# A nanobody against the helical face of a HEAT repeat protein

The surface covered by this binder is mostly helical and lies near the C-terminal end of the target sequence, which comes from a HEAT repeat domain-containing protein of Eubacteriales. Hydrophobic side chains sit there among acidic and basic ones. Nothing here has been measured: all structures and effects on binding are computed predictions.

Target: MIFGDKSKKIETYAKKGKSAKIIPLLTDRKKDVRMSAIKALGNIGDDHCVNNLLLLLGDPDPEIRRQTAASLGDIGKDVCKTHLQSRVKQETDEKVLDAMHDSIMRISAKVGYVK

Starting nanobody: QVQLQESGGGLVQAGGSLRLSCAASGNISSIRRTGWYRQAPGKERELVASISDGDRTYYADSVKGRFTISRDNAKNTVYLQMNSLKPEDTAVYYCAALTRERAAPGSPELVIVIYWGQGTQVTVSS

Co-folded model of the target and the binder:
Amino acid sequence: MIFGDKSKKIETYAKKGKSAKIIPLLTDRKKDVRMSAIKALGNIGDDHCVNNLLLLLGDPDPEIRRQTAASLGDIGKDVCKTHLQSRVKQETDEKVLDAMHDSIMRISAKVGYVK
Amino acid sequence: QVQLQESGGGLVQAGGSLRLSCAASGNISSIRRTGWYRQAPGKERELVASISDGDRTYYADSVKGRFTISRDNAKNTVYLQMNSLKPEDTAVYYCAALTRERAAPGSPELVIVIYWGQGTQVTVSS
């Protein structure tokens, strides 16, 4: 119950676009809270969300990196695509690579034709 | 370096089914993910479904439960089975393949490239 309170607050903040309230939770001791925060920032997508999520592409935990890649795809900005394309060169975890490839494809739909 | 050949589009009544095929040739070992995009008149192009070389799938919310993407590795072909079609599914459907390949011959650098098919029309009538 105590841990569920943070999850409910994250959902409320995300609906209101309050990224500044969510960003501190990216370093919460509980991984479930960090994962929820990463997802929520993907639903808001302002410059602060992008900048903080880009830092997490280097996180030592592959589940954090995977969710970060997915959230950058949800944001769908060109800067997200550019960083994902660069980060793919360094990534070795197959599930994280898959999420990065998926997000690159999702973002590529929004920028028009590519020959 | 990768060529995609689409087939299976056409006209169908609402509630009907179609199966799109996308056959890949060329440097197919570089393909990491293949998918289907669609673009209706006056709308943005969207990714409808995709499948990885490890068979992980993605579906847009608008098609979940109705569309299924699959691979036939022996034929280097990706299929999109479209069931319970609606007029809102009317669009040009494009196959696309995401590759990871050398930037130039002999280069150690690997880059992401997306190859596109020419598109196939799907029209769903009331």

Numbering is sequential along each chain, with no antibody scheme applied. Each trial makes a substitution in the binder and compares it with the running best, initially the starting nanobody.

## CDR1 and the helical face

Trial 1 makes Ile28Thr at a CDR1 position with no lasting target contact. Predicted binding is essentially unchanged. Threonine also stays clear of the target, which probably explains the indifference, and Ile28 is retained.

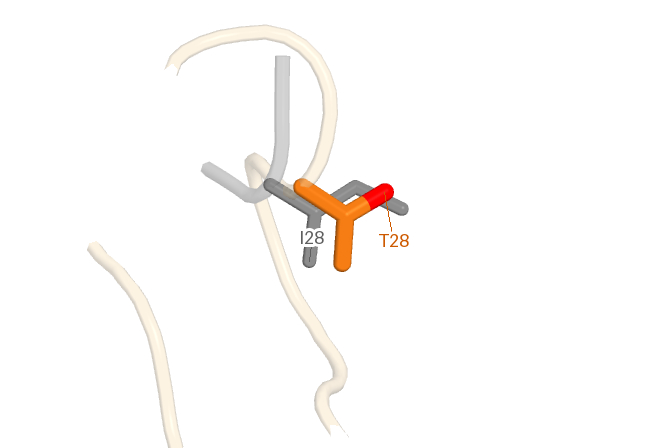
Ile28Thr, with no target residue near enough to draw; close-ups show the old side chain in gray, the new one in orange and target residues in blue. The close-ups each come from a single predicted structure, whose polar contacts are dashed; the description keeps to bonds found in a majority of the models.

Trial 2, Gly35Ala, adds a methyl group where glycine only grazes target Met105. The variant underperforms in silico and is dropped. Alanine rests against Met105, but binder Leu47 loses that methionine and binder Arg45 loses target Tyr113. The methyl may disturb more packing than it supplies.

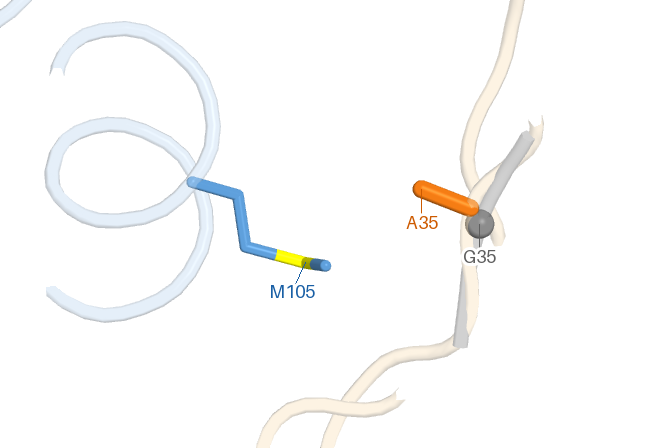
Gly35Ala beside target Met105.

## Around the target's aspartates

In CDR2, Ser52 hydrogen-bonds to target Asp98, and trial 3 tests Ser52Pro. The predicted effect is neutral, so serine stays. Proline lies against Asp98 without the hydrogen bond, suggesting that a compact residue can manage without it.

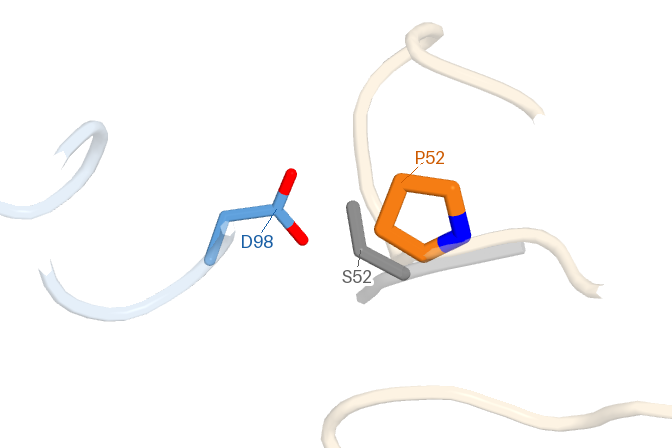
Ser52Pro beside target Asp98.

Trial 4, Ser52Phe, replaces the same partner of target Asp98 with an aromatic ring. The modelled interface deteriorates sharply, and the substitution is discarded. No reliable binding pose emerges; the ring may be too bulky for the space beside the aspartate.

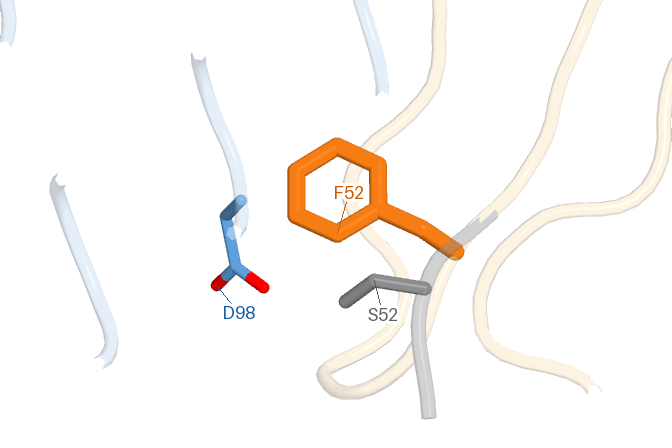
Ser52Phe with target Asp98.

Trial 5 makes Arg33Ile in CDR1, where arginine forms salt bridges with target Asp98 and Asp102 and touches target Met105. Predicted binding is greatly reduced, so arginine stays. Isoleucine contacts target His101, Asp102 and Met105 but offers no positive charge. Lost charge pairing is the likely cost, even though binder Arg56 picks up a salt bridge to Asp102.

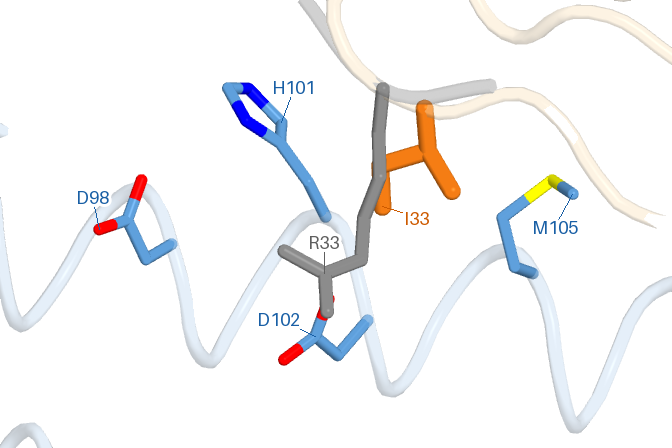
Arg33Ile among target Asp98, His101, Asp102 and Met105.

Trial 6, Ser50Asp, alters a CDR2 serine in faint contact with target Asp102. The predicted effect is strongly negative, and the running best stands. The new aspartate touches target Met105 but sits close to Asp102, where the carboxylates probably repel each other.

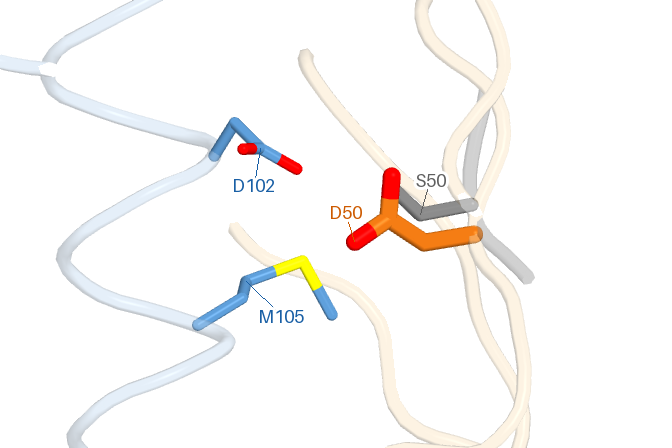
Ser50Asp near target Asp102 and Met105.

In trial 7, Tyr58Asn replaces a CDR2 ring lying against target Asp102 and Arg106. The variant outperforms in silico and becomes the running best. Asparagine hydrogen-bonds to Asp102, and binder Ser50 now does too. Small, neutral hydrogen-bond donors appear to suit this carboxylate better than an aromatic ring does.

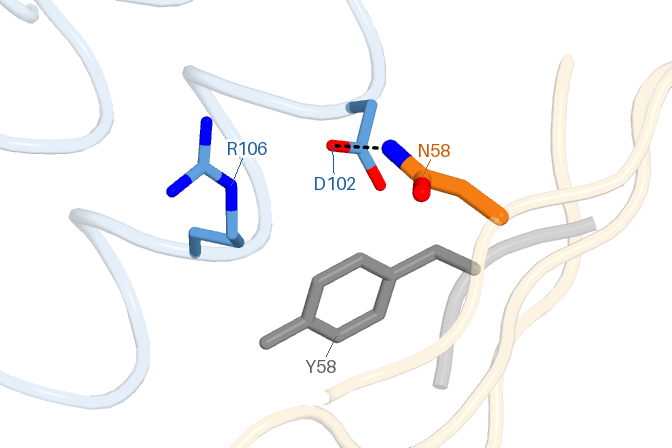
Tyr58Asn with target Asp102 and Arg106.

## The CDR3 and CDR2 sides of the interface

With Asn58 carried forward, trial 8 tests Ile112Tyr in CDR3, where isoleucine nestles against target Gln85, Val88 and Ile104. This is predicted to diminish binding and is not kept. Tyrosine preserves those contacts and hydrogen-bonds to target His101, but binder Arg100 leaves target Val88 and binder Arg56 loses a salt bridge to target Asp98. Accommodating the ring may unsettle the interface elsewhere.

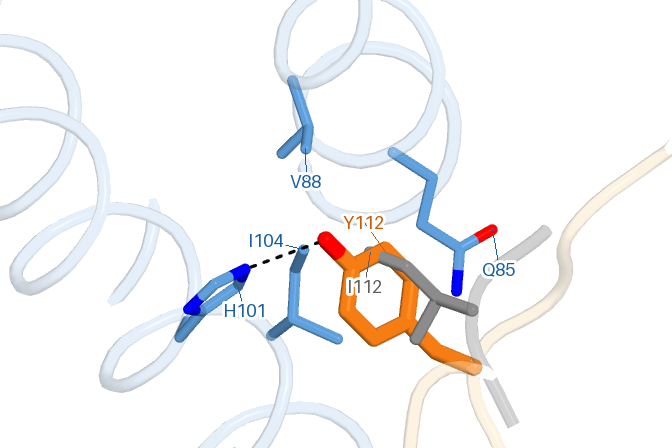
Ile112Tyr among target Gln85, Val88, His101 and Ile104.

Trial 9, Ser50Tyr, changes the serine that now hydrogen-bonds to target Asp102. The variant underperforms by a wide margin in silico and is set aside. The complex cannot be modelled with confidence. Since tyrosine is uncharged, size may matter here as well as charge.

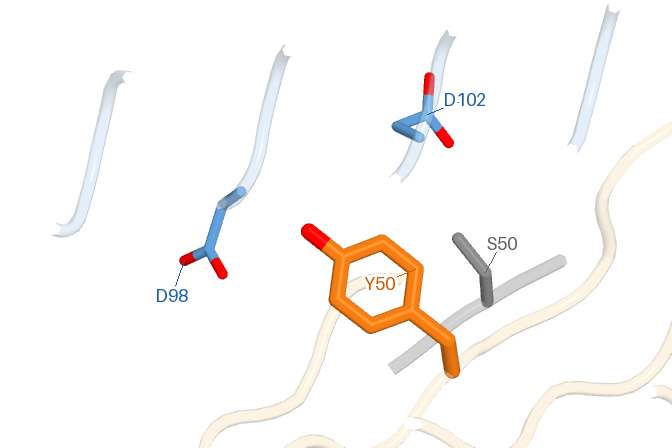
Ser50Tyr with target Asp98 and Asp102.

Trial 10 makes Arg100Phe at a CDR3 residue resting on target Val88. Predicted binding is about the same, and arginine remains. Phenylalanine also rests on Val88, so this contact seems not to need a positive charge.

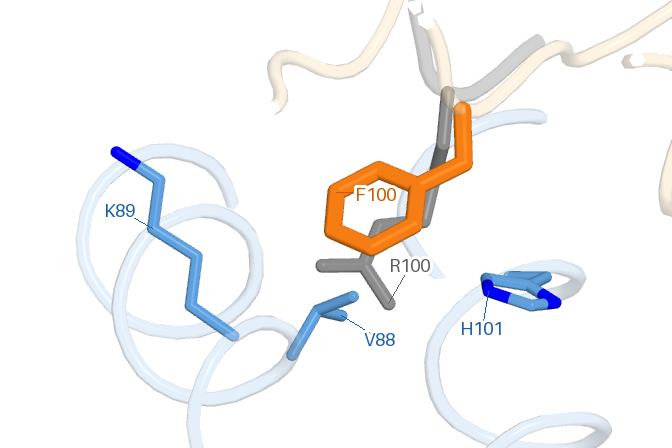
Arg100Phe near target Val88, Lys89 and His101.

In trial 11, Ser50Glu exchanges the hydroxyl bonded to target Asp102 for a longer, acidic side chain. The modelled interface deteriorates severely, so serine is kept. There is no trustworthy pose to inspect, but the aspartate, tyrosine and glutamate results together suggest that this position needs a small, uncharged residue.

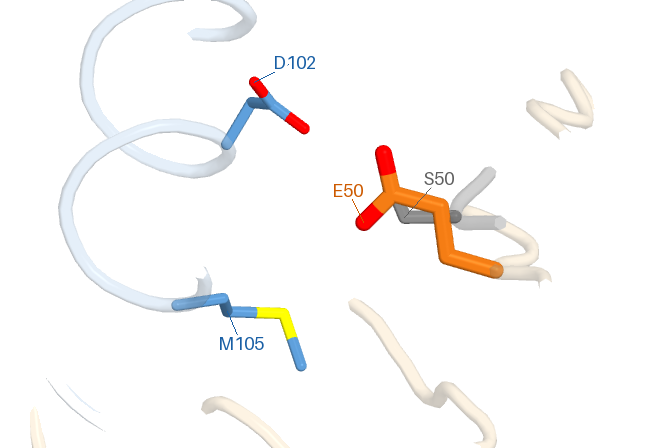
Ser50Glu with target Asp102 and Met105.

## Around target His101 and Lys89

Trial 12, Leu98Asn, makes a CDR3 residue polar where it touches target His101, Ile104 and Met105. The predicted effect is neutral, and leucine stays. Asparagine gives up Ile104 but hydrogen-bonds to the side chain and backbone of His101. The new polar contacts plausibly offset the lost hydrophobic packing.

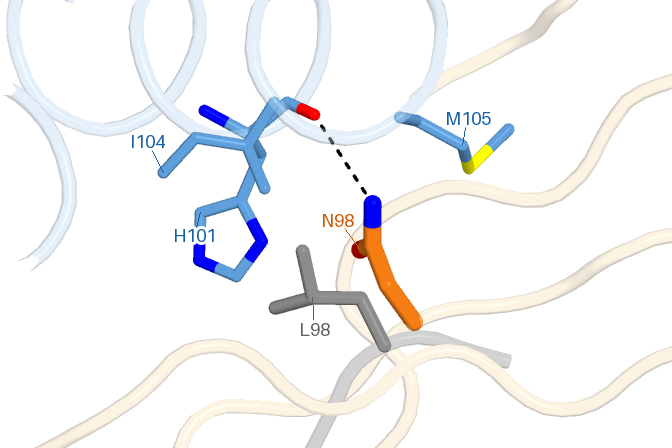
Leu98Asn among target His101, Ile104 and Met105.

Glu109 in CDR3 forms a salt bridge with target Lys89, and trial 13 tests Glu109Tyr. Predicted binding is reduced, so glutamate is retained. Tyrosine finds no stable partner, and binder Asp53 ends up near the similarly charged target Glu94. The missing salt bridge is the simplest explanation.

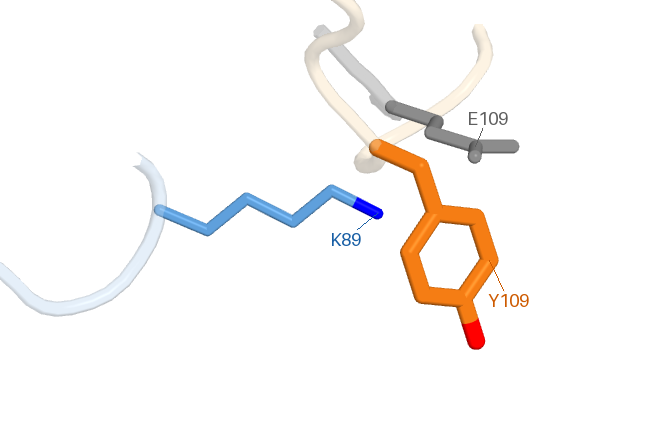
Glu109Tyr with target Lys89.

Trial 14 makes Arg32Lys in CDR1, where arginine leans on target His101. Predicted binding is effectively unchanged, as is the running best. Lysine leans on the same histidine, suggesting that either long, basic side chain can serve.

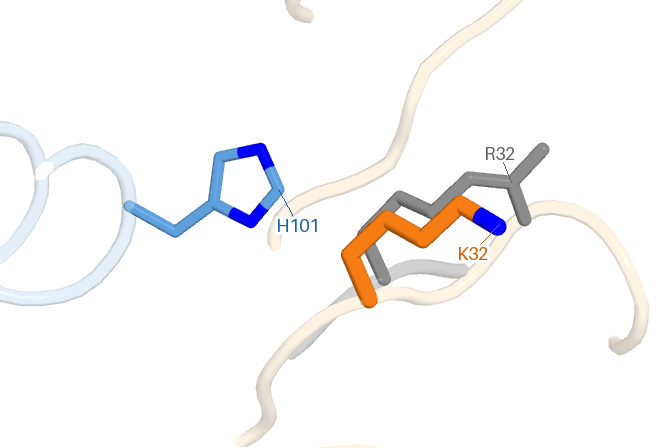
Arg32Lys beside target His101.

Trial 15, Arg100Tyr, revisits the CDR3 arginine that contacts target Val88. The modelled interface improves, making this the running best. Tyrosine lies against target His101 and hydrogen-bonds to it. Binder Arg32 also gains a salt bridge with target Glu94, and binder Arg45 a hydrogen bond to the backbone of target Ala109. Phenylalanine produced that Arg45 bond too, with no net benefit, so the tyrosine hydroxyl probably makes the difference.

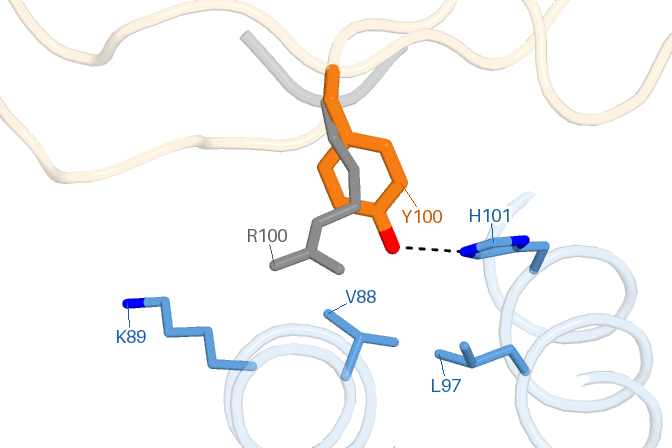
Arg100Tyr among target Val88, Lys89, Leu97 and His101.

With Asn58 and Tyr100 in place, trial 16 tests Leu110Trp at a CDR3 position that only brushes target Lys89. The predicted effect is neutral, and leucine remains. Tryptophan hydrogen-bonds to Lys89 through its backbone, so the large ring apparently adds little. Binder Arg33 and Arg56 gain salt bridges while Arg45 loses its bond to target Ala109, with no clear net gain.

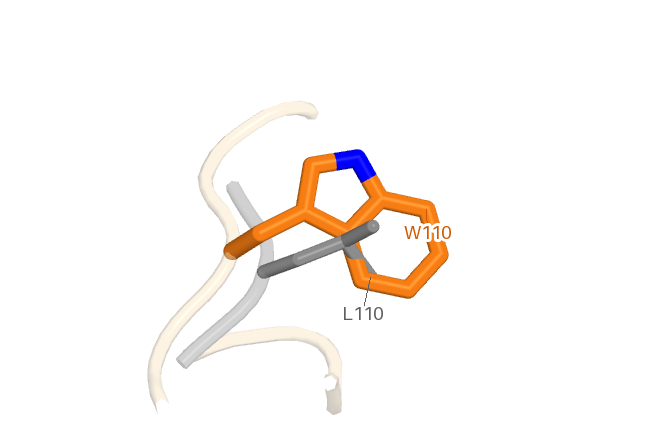
Leu110Trp, with no target residue close enough to be shown.

## CDR2 at target Asp98

Trial 17, Ser52Arg, puts a positive charge where serine hydrogen-bonds to target Asp98. It is predicted to diminish binding greatly and is rejected. Arginine does form a salt bridge with Asp98, but binder Arg32 loses target Glu94 and His101, and binder Arg45 loses its bond to target Ala109. With proline tolerated and phenylalanine not, limited room is the likeliest explanation, even for a complementary charge.

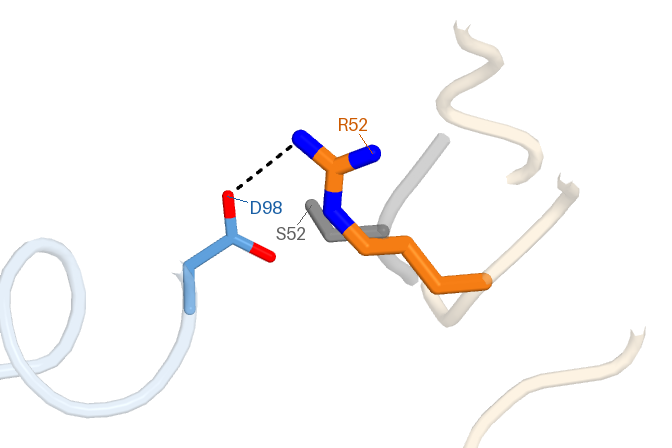
Ser52Arg beside target Asp98.

## What this surface wants from a binder

The best design overall carries Tyr58Asn + Arg100Tyr. It far outperforms the starting nanobody in silico, and its interface is predicted with confidence.

Final nanobody: QVQLQESGGGLVQAGGSLRLSCAASGNISSIRRTGWYRQAPGKERELVASISDGDRTNYADSVKGRFTISRDNAKNTVYLQMNSLKPEDTAVYYCAALTYERAAPGSPELVIVIYWGQGTQVTVSS

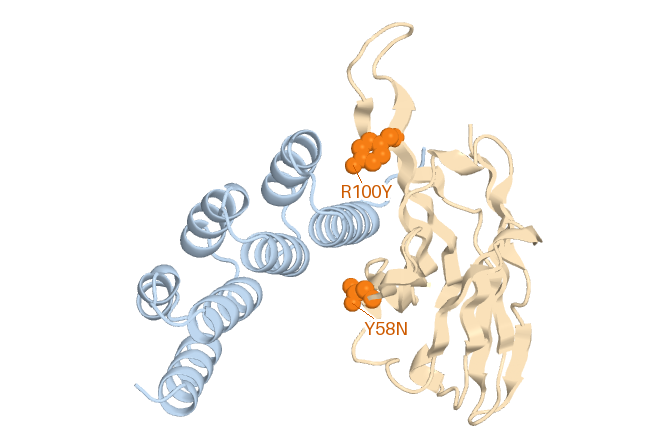
The final complex, with the target in pale blue, the binder in pale orange and the side chains from Tyr58Asn + Arg100Tyr as orange spheres.

At target Asp98 and Asp102, the predictions favor a positive charge from binder Arg33, supported by small, neutral side chains: Ser50, Asn58 and a compact residue at 52. At target His101, they favor a ring that can also hydrogen-bond, supplied by binder Tyr100. Binder Ile112 suits the hydrophobic patch of target Val88 and Ile104, while acidic binder Glu109 complements target Lys89. Binder positions 28, 32, 98 and 110 tolerate the substitutions tried.

The predictions argue against bulk at binder positions 50 and 52, an acid at 50, alanine at 35, tyrosine at 112, and removing the charge at 33 or 109. A new contact appears to help only when the surrounding interface can accommodate the side chain that makes it.